Scientist: What is the target, and where does the binder sit on it?

Colleague: It is a TfoX/Sxy family protein from Actinomycetes, perhaps only one domain of it; relatives are known for controlling DNA uptake in some bacteria. The site is a greasy patch with a charged rim. Phe26, Met37, Leu47, Met69, Met74 and Trp78 form much of the patch, while Arg21, Glu35, Arg49, Arg70 and Lys72 supply charge around it. The poses are computed, and every effect on binding is read from how a structure prediction model scores the interface; nothing is measured.

Scientist: The binder is a nanobody, numbered straight along its chain. Here are the two sequences.
Target: MAYDEDVADRIREALSGEVVREQRMFGGLSFMVHEKMVAALNGDRVLLRCAAERAEELIEDEGADPAMMRGKEMAKGWIEVDLSRFGSAEDTGFWITAALDHNRAVTGN
Starting nanobody: QVQLQESGGGLVQAGGSLRLSCAASGQTRNVATIGWFRQAPGKEREFVALINRFLDFTYYADSVQGRFTISRDNAETTVYLQMNSLKPEDTAVYYCAAVNNSTSTSPSAYAYWGQGTQVTVSS

Here is the predicted structure of the unmutated complex.
Amino acid sequence: MAYDEDVADRIREALSGEVVREQRMFGGLSFMVHEKMVAALNGDRVLLRCAAERAEELIEDEGADPAMMRGKEMAKGWIEVDLSRFGSAEDTGFWITAALDHNRAVTGN
Amino acid sequence: QVQLQESGGGLVQAGGSLRLSCAASGQTRNVATIGWFRQAPGKEREFVALINRFLDFTYYADSVQGRFTISRDNAETTVYLQMNSLKPEDTAVYYCAAVNNSTSTSPSAYAYWGQGTQVTVSS
């Protein structure tokens, strides 16, 4: 099993107002809204796409890290968050809202 | 089933530029990564560059970093490789390849391959 099923269910619940496409990738599970990734669940980490300024706040104040791929920082706005931060619906909703705000802004929805 | 078709290869003098295109067709919705690979005669196919469209992530082989740029057209499923400051050692057949679930630099990770386009860089 390459991802935590309970966290996946909480992410699904947080995204229940959206039309979501799930795709296995990177050895885990990715969630697409309007064909752009909102979140990806892989091992002990959750990858999220946020607005660049919001991501900086989350890194500074909420314990997120800049996202890395192959030892390289991904584009601004990509963050990684420890899986333990997704232990409740409220905590999951906090993170997913940050990603959905960006998704709506860039897709015009 | 995904089909890939390269174009834009040719003969160019050292120091020149070329832009390669990779057009993807078929069931492309889940294609996450398009990669460029190259193969000189008698050598193994080697990684050049990749782009993951879901992550907007690009990655380059050390030998081309700073000279080559990979990009995509959001309106179409076409990926480009802009090759600047070309050297004779860049001479090779260039292939685009696609995979749904990886950002690997290994040719064995890629499920779909184009036919290749020849790039020849003369002194």

Scientist: The first design carries L55F, N101D and T103Y. The binder's Leu55 sits in CDR2 against the target's Phe26, Met37, Met74 and Trp78. In CDR3, Asn101 touches Met25 and pairs backbone to backbone with Phe26, and Thr103 makes a backbone hydrogen bond to Arg70. What happens?

Colleague: Predicted binding is stronger, so all three mutations carry forward in the new incumbent. Phe55 keeps Leu55's side-chain contacts and adds Ala40, Leu47 and Met69. Tyr103 now covers Phe26, Met69 and Arg70, while Asp101 keeps the old contacts. The likely gain is more aromatic surface on a greasy patch, though the three are not separated.

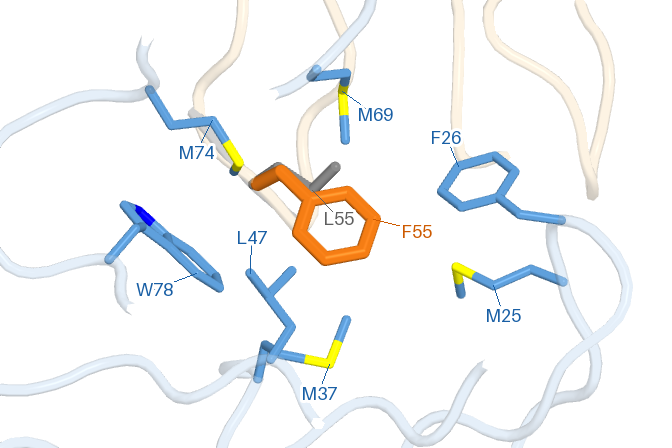
L55F in close-up, with the old side chain gray, the new one orange and target residues including Phe26, Met37, Leu47 and Trp78 blue. Only one of the repeated predictions is pictured each time, with dashes for its possible hydrogen bonds; the discussion ignores those that don't recur across predictions.

Scientist: Next, N30R and S104D. Asn30, in CDR1, hydrogen-bonds to the target's Arg21 and, through its backbone, to Gln23, which it also rests against. Ser104, in CDR3, only grazes Arg70.

Colleague: Again predicted binding is stronger, and this pair joins the incumbent. Arg30 keeps its hold on Gln23 but now lies near Arg21, a like charge that should not help. Asp104 still only grazes Arg70. The contacts don't explain the gain; an opposite charge near Arg70 may contribute.

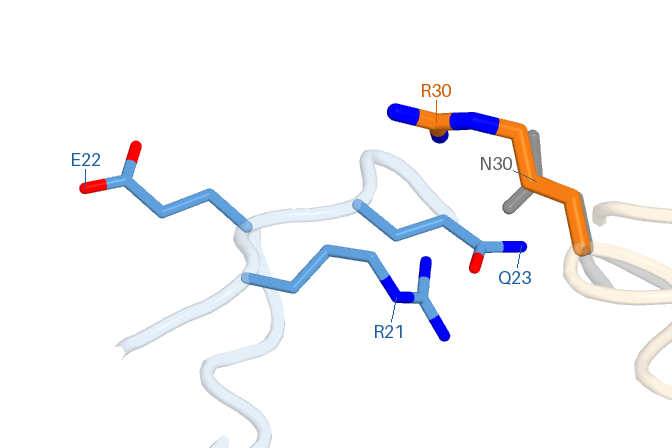
N30R in close-up, with the target's Arg21, Glu22 and Gln23.

Scientist: Now R29D, R30L and N100D. Arg29 forms a salt bridge with the target's Glu35 and lies against Arg21. Arg30 has the contacts you just gave, and Asn100 bonds to Gln23 through its backbone.

Colleague: Predicted binding is far weaker, and the incumbent stays. The model offers no pose reliable enough to read new contacts from. One plausible cost is Asp29, which puts a negative charge where Glu35 had a positive partner.

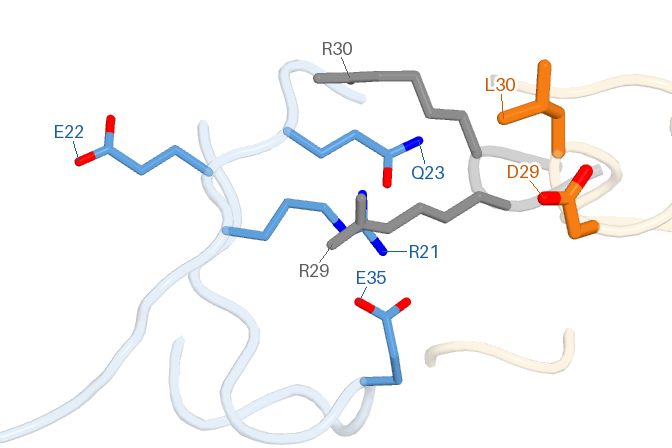
R29D and R30L in close-up, with the target's Arg21, Glu22, Gln23 and Glu35.

Scientist: What about V31I with S102Q? Val31 has no steady contact with the target, and Ser102 just brushes Phe26.

Colleague: Predicted binding is weaker, so neither mutation is kept. Ile31 still finds no steady contact, while Gln102 now lies against Phe26. That is a contact gained, so the contacts don't account for the loss.

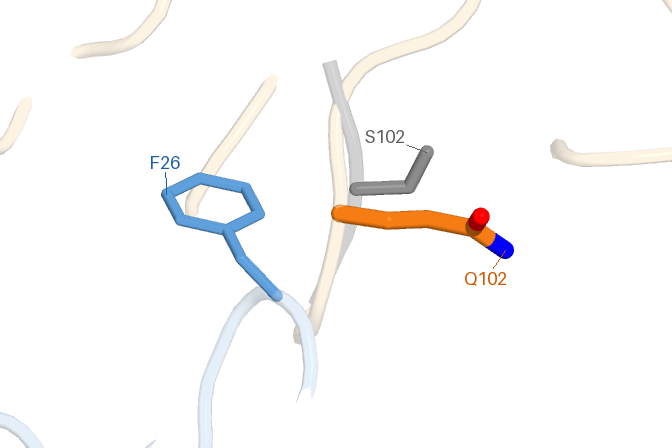
S102Q in close-up, with the target's Phe26.

Scientist: The following design has R30N and Y103T, undoing two earlier changes. Arg30 holds Gln23 near Arg21, and Tyr103 covers Phe26, Met69 and Arg70.

Colleague: This one also comes out weaker in predicted binding, and the incumbent is unchanged. Asn30 regains its hydrogen bond to Arg21 and keeps Gln23. Thr103 still meets Phe26 and bonds to Arg70 through its backbone, but no longer covers Met69. Losing the tyrosine's broad ring is a likely cost, though the Arg30 change could share the blame.

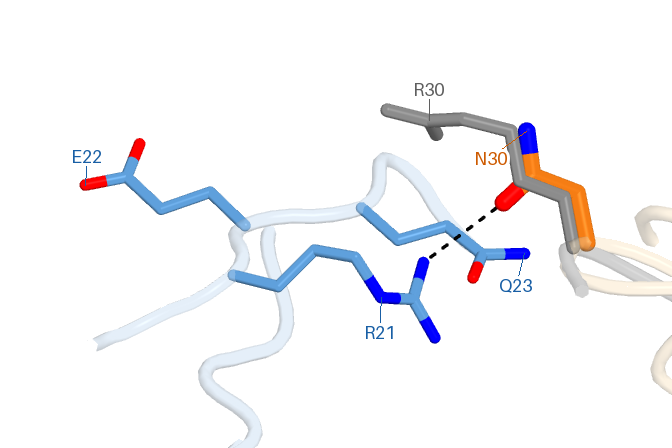
R30N in close-up, with the target's Arg21, Glu22 and Gln23.

Scientist: Then R29L and F57W. Arg29 has its salt bridge to Glu35, and Phe57, in CDR2, lies across the target's Met69, Arg70 and Lys72.

Colleague: Weaker predicted binding, so the incumbent stands. Leu29 still touches Arg21 and Glu35 but cannot form the salt bridge. Trp57 keeps Met69 and Arg70 and loses Lys72. Perhaps the larger ring fits less well there, but the pair leaves that open.

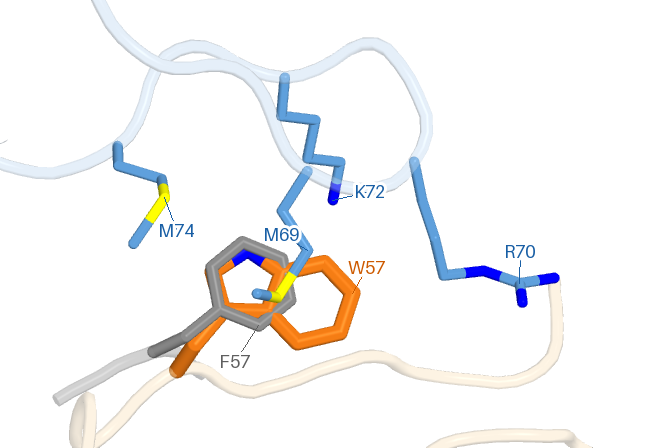
F57W in close-up, with the target's Met69, Arg70, Lys72 and Met74.

Scientist: Next come F54I and F57Y. Phe54 rests on the target's Met25 and Met32; Phe57 is as before.

Colleague: Predicted binding is about the same, and the incumbent is retained. Ile54 shifts to Met32 and Met37, and Tyr57 keeps only Met69. Meanwhile the binder's Phe55 and Tyr103 both reach Met25. Both replacements keep some greasy character, which may be why little changes.

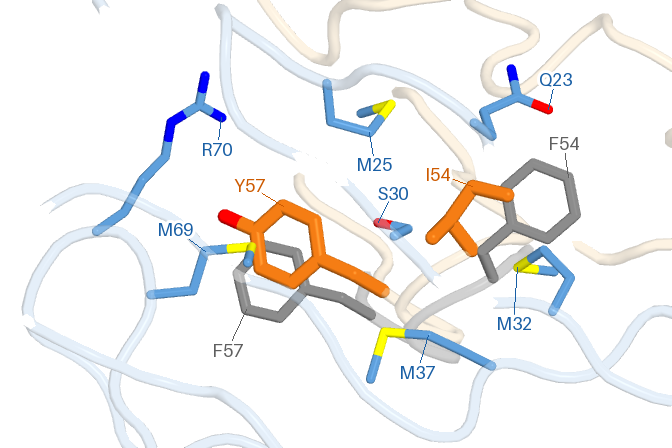
F54I and F57Y in close-up, with target residues including Met25, Met32, Met37, Met69 and Arg70.

Scientist: F55D and S102N are next. Phe55 is surrounded by the target's Phe26, Met37, Ala40, Leu47, Met69, Met74 and Trp78, and Ser102 brushes Phe26.

Colleague: Here predicted binding is far weaker, with no dependable pose, and the incumbent holds. A negative charge among so many greasy side chains is the likeliest problem.

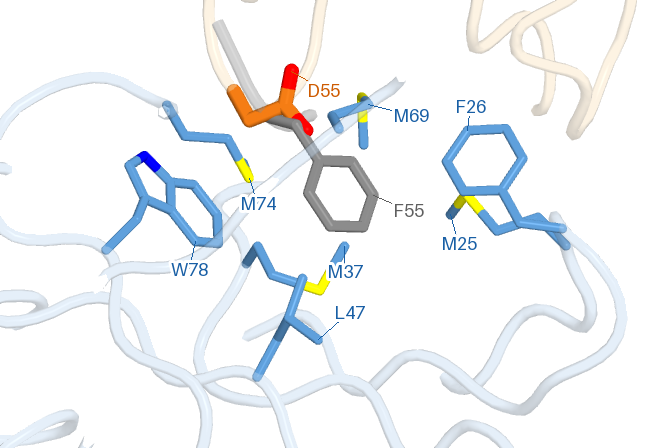
F55D laid onto the earlier design's pose, with target residues including Phe26, Met37, Leu47, Met69 and Trp78.

Scientist: Consider N52L with P107S. Asn52, in CDR2, touches the target's Phe26; Pro107 has no steady contact.

Colleague: Predicted binding is stronger, and both mutations enter the incumbent. Leu52 keeps Phe26 and adds Met69, while Ser107 still touches nothing steadily. Around them, the binder's Ala32 now meets Phe26, and Asp56 adds a hydrogen bond to Trp78. A greasy side chain suits Phe26 and Met69, so Leu52 probably matters more, though the pair isn't split.

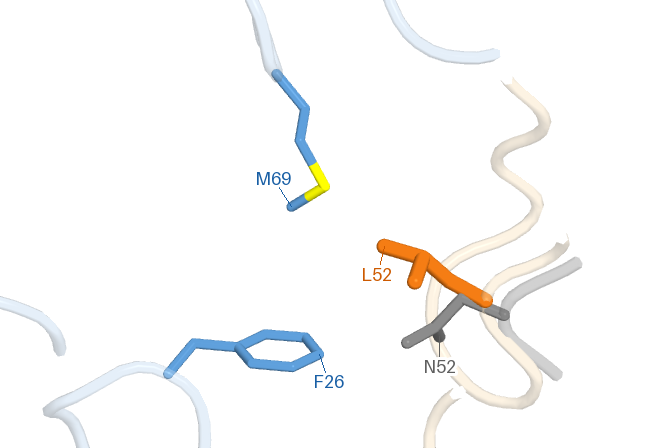
N52L in close-up, with the target's Phe26 and Met69.

Scientist: On that incumbent, R29F, F55I and T105N. Arg29 pairs with Glu35 beside Arg21, Phe55 touches Met25, Phe26, Met37, Leu47, Met69 and Met74, and Thr105 grazes Arg70.

Colleague: Predicted binding is far weaker, so nothing carries over. Phe29 keeps Arg21 but not the salt bridge, and Asn105 still grazes Arg70. Ile55 gains Trp78 yet loses Met25, Phe26, Leu47 and Met74. Its smaller, non-aromatic side chain probably fills the patch less well.

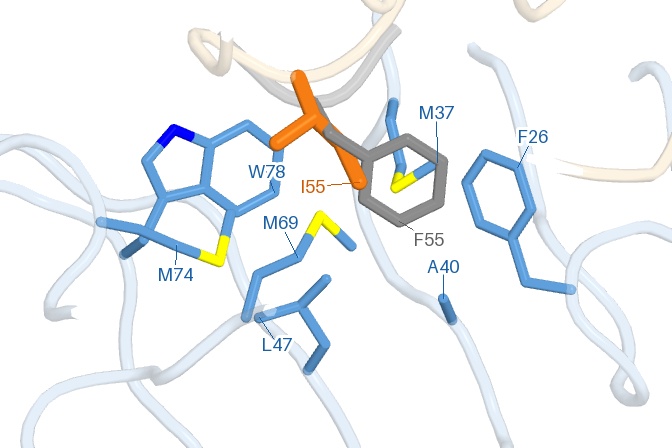
F55I in close-up, with target residues including Phe26, Met37, Leu47, Met74 and Trp78.

Scientist: And R30I with L52S? Arg30 sits by Arg21 and Gln23, and Leu52 touches Phe26 and Met69.

Colleague: Far weaker predicted binding; the incumbent remains. Ile30 keeps only the backbone hydrogen bond to Gln23, and Ser52 has no steady contact at all. Trading leucine for a small polar residue likely gives up useful greasy contact.

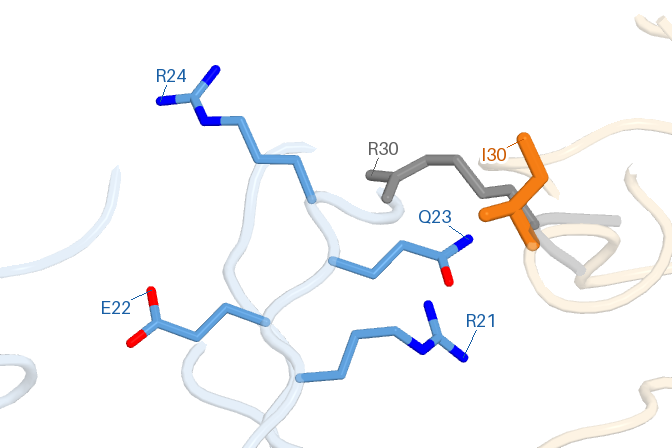
R30I in close-up, with the target's Arg21, Glu22, Gln23 and Arg24.

Scientist: Now R29W, A32W and F57K. Arg29 pairs with Glu35, Ala32 touches Phe26, and Phe57 covers Met69, Arg70 and Lys72.

Colleague: The design is predicted to bind far more weakly, without a trustworthy pose, and the incumbent stays. Lys57 would bring a positive charge towards the target's Arg70 and Lys72, a likely source of repulsion, though two bulky tryptophans arrive with it.

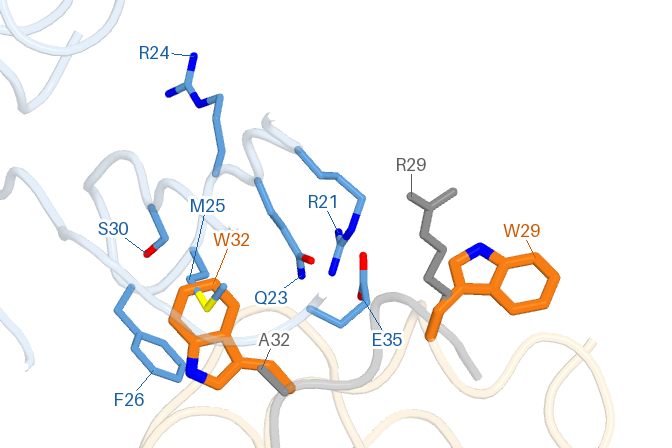
R29W and A32W laid onto the earlier design's pose, with target residues including Arg21, Phe26 and Glu35.

Scientist: F57D reverses that charge, and R30N comes with it. The old contacts are Met69, Arg70 and Lys72 for Phe57, and Gln23 for Arg30, near Arg21.

Colleague: Predicted binding is still far weaker, the pose can't be relied on, and the incumbent is kept. Opposite charge near Arg70 and Lys72 evidently isn't enough in this pair; the missing aromatic surface over Met69 may matter more.

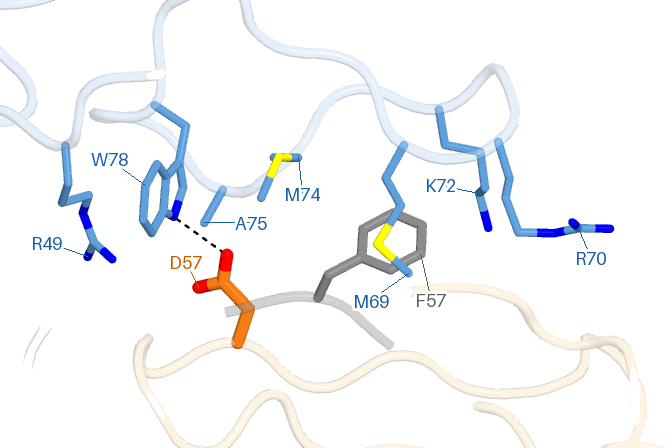
F57D in close-up, with target residues including Met69, Arg70, Lys72 and Trp78.

Scientist: The next design combines R29V, D56S and T58S. Arg29 and Asp56 form salt bridges with the target's Glu35 and Arg49, respectively. Asp56 also contacts Trp78, and Thr58 bonds to Lys72 through its backbone.

Colleague: Predicted binding is about the same, so the incumbent isn't replaced. Val29 still touches Arg21, and Ser56 keeps Trp78, but both salt bridges go and Ser58 has no steady contact. In this combination, then, those polar links don't seem decisive.

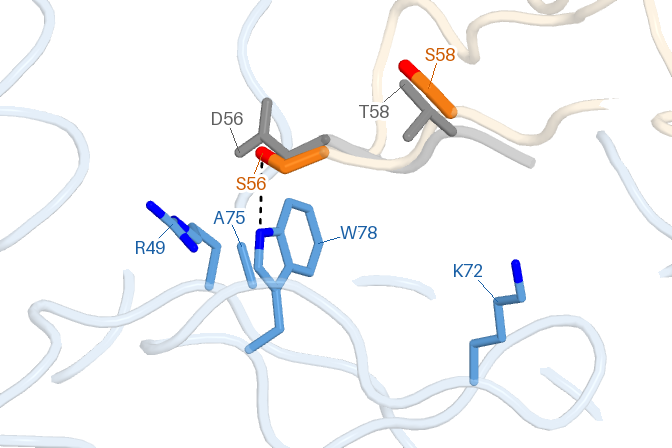
D56S and T58S in close-up, with the target's Arg49, Lys72, Ala75 and Trp78.

Scientist: R29H and Y103L follow. Arg29 pairs with Glu35, and Tyr103 covers Phe26, Met69 and Arg70.

Colleague: Predicted binding is weaker, and the incumbent survives. His29 only skims Arg21 and Gln23. Leu103 holds Met69 and Arg70 but loses Phe26, perhaps because it lacks tyrosine's broad ring.

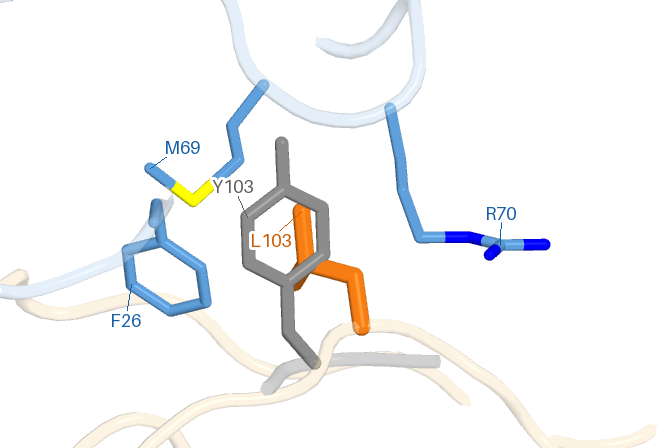
Y103L in close-up, with the target's Phe26, Met69 and Arg70.

Scientist: What do D56Y and F57I do? Asp56 touches Arg49 and Trp78; Phe57 covers Met69, Arg70 and Lys72.

Colleague: Predicted binding is far weaker, no pose is dependable, and the incumbent stays. Ile57 is greasy but not aromatic, so a lost ring may again be part of the cost; Tyr56 could be another.

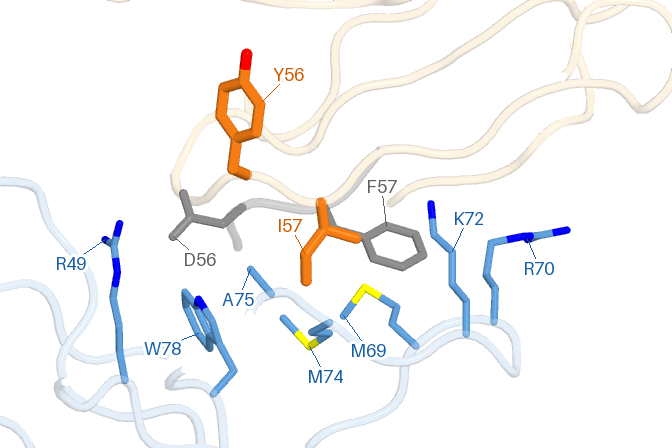
D56Y and F57I laid onto the earlier design's pose, with target residues including Arg49, Met69, Arg70 and Trp78.

Scientist: Then R30N, L52N and F55L, which restore three starting residues. Arg30 holds Gln23, Leu52 touches Phe26 and Met69, and Phe55 fills the greasy patch.

Colleague: Far weaker predicted binding, and no change of incumbent. Asn30 hydrogen-bonds to Arg21, but Asn52 loses Met69, and Leu55 loses Met25, Leu47 and Met69 while gaining Trp78. Reduced greasy contact is the likely reason.

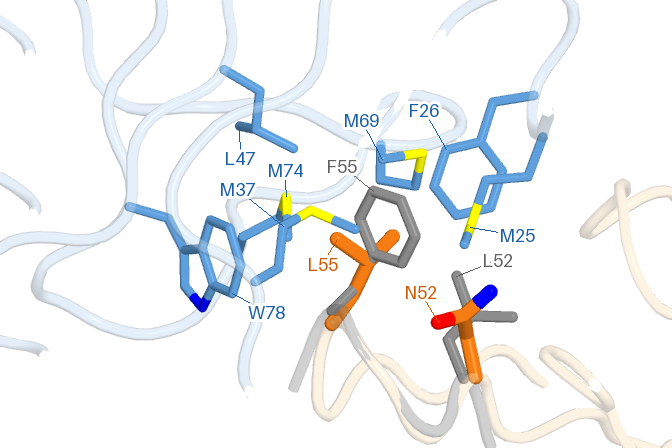
L52N and F55L in close-up, with target residues including Phe26, Met37, Leu47, Met69 and Trp78.

Scientist: L52I, F54R and F57Y come next. Leu52 touches Phe26 and Met69, Phe54 rests on Met25, and Phe57 covers Met69, Arg70 and Lys72.

Colleague: Predicted binding is far weaker and the pose unreliable, so the incumbent remains. Arg54 replaces a greasy ring with a charge beside Met25, a probable penalty.

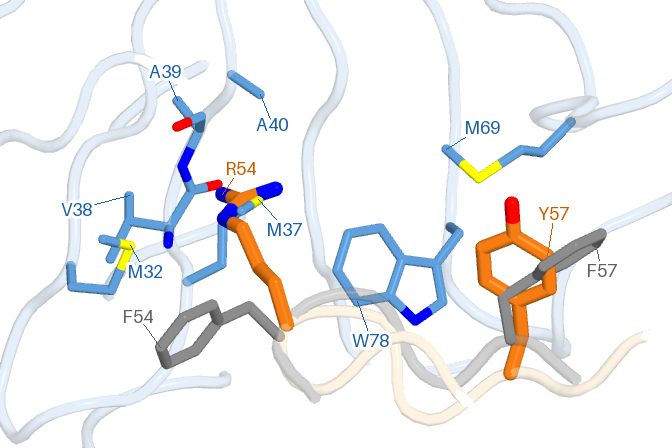
F54R and F57Y laid onto the earlier design's pose, with target residues including Met32, Met37, Met69 and Trp78.

Scientist: Last, L52I with F57N, against those same contacts for Leu52 and Phe57.

Colleague: Once more, predicted binding is far weaker. Ile52 keeps Phe26 and Met69, whereas Asn57 keeps only Met69, and Asp56 loses Arg49 and its hydrogen bond to Trp78. The small, polar Asn57 looks the likelier culprit, but Ile52 isn't cleared.

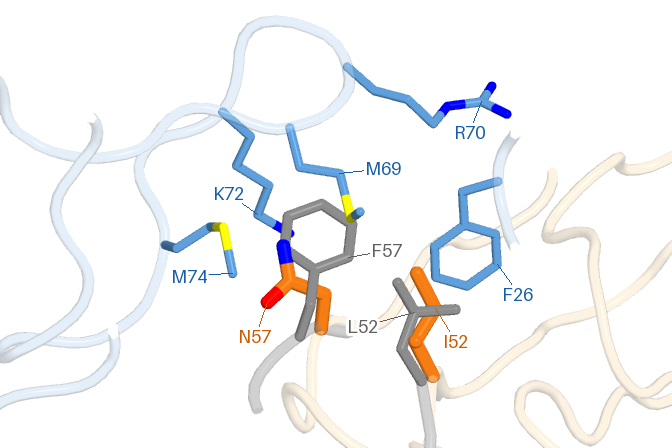
L52I and F57N in close-up, with the target's Phe26, Met69, Arg70, Lys72 and Met74.

Scientist: So which design ends up best?

Colleague: The incumbent set by N52L and P107S, which also carries L55F, N101D, T103Y, N30R and S104D. Its predicted binding is far stronger than the starting design's, though the modelled interface is only moderately confident.
Final nanobody: QVQLQESGGGLVQAGGSLRLSCAASGQTRRVATIGWFRQAPGKEREFVALILRFFDFTYYADSVQGRFTISRDNAETTVYLQMNSLKPEDTAVYYCAAVNDSYDTSSSAYAYWGQGTQVTVSS

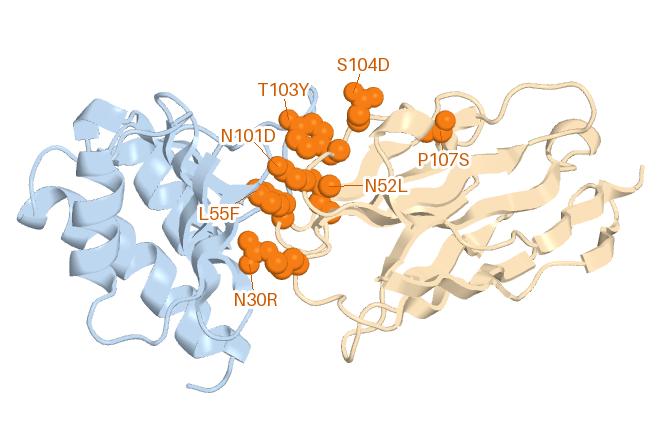
The whole final complex, with the target pale blue, the binder pale orange and the side chains that differ from the start as orange spheres.

Scientist: What does this target want from a binder?

Colleague: The predictions favor a greasy, largely aromatic CDR2. Position 55 carries the center and favors phenylalanine: leucine, isoleucine and aspartate all appear in weaker designs. Position 57 also favors phenylalanine over Met69, Arg70 and Lys72. Tyrosine holds level in one design but not in another, and charged, small polar or non-aromatic replacements coincide with large losses. At 52, leucine is favored over asparagine, serine and probably isoleucine. Position 54 tolerates isoleucine in one pairing, but arginine appears in a far weaker design.

In CDR3, position 103 favors tyrosine, since threonine and leucine both accompany losses.

The charged rim is less clear. Arginine at 30 is favored, though its contacts don't say why. Arginine at 29 can pair with Glu35, yet valine is tolerated in one combination; aspartate is best avoided. Likewise, Asp56 pairs with Arg49, but serine holds level there.

So the predictions favor filling the greasy patch first and keeping charge out of its center. Most mutations come in groups, so these are leanings rather than proofs.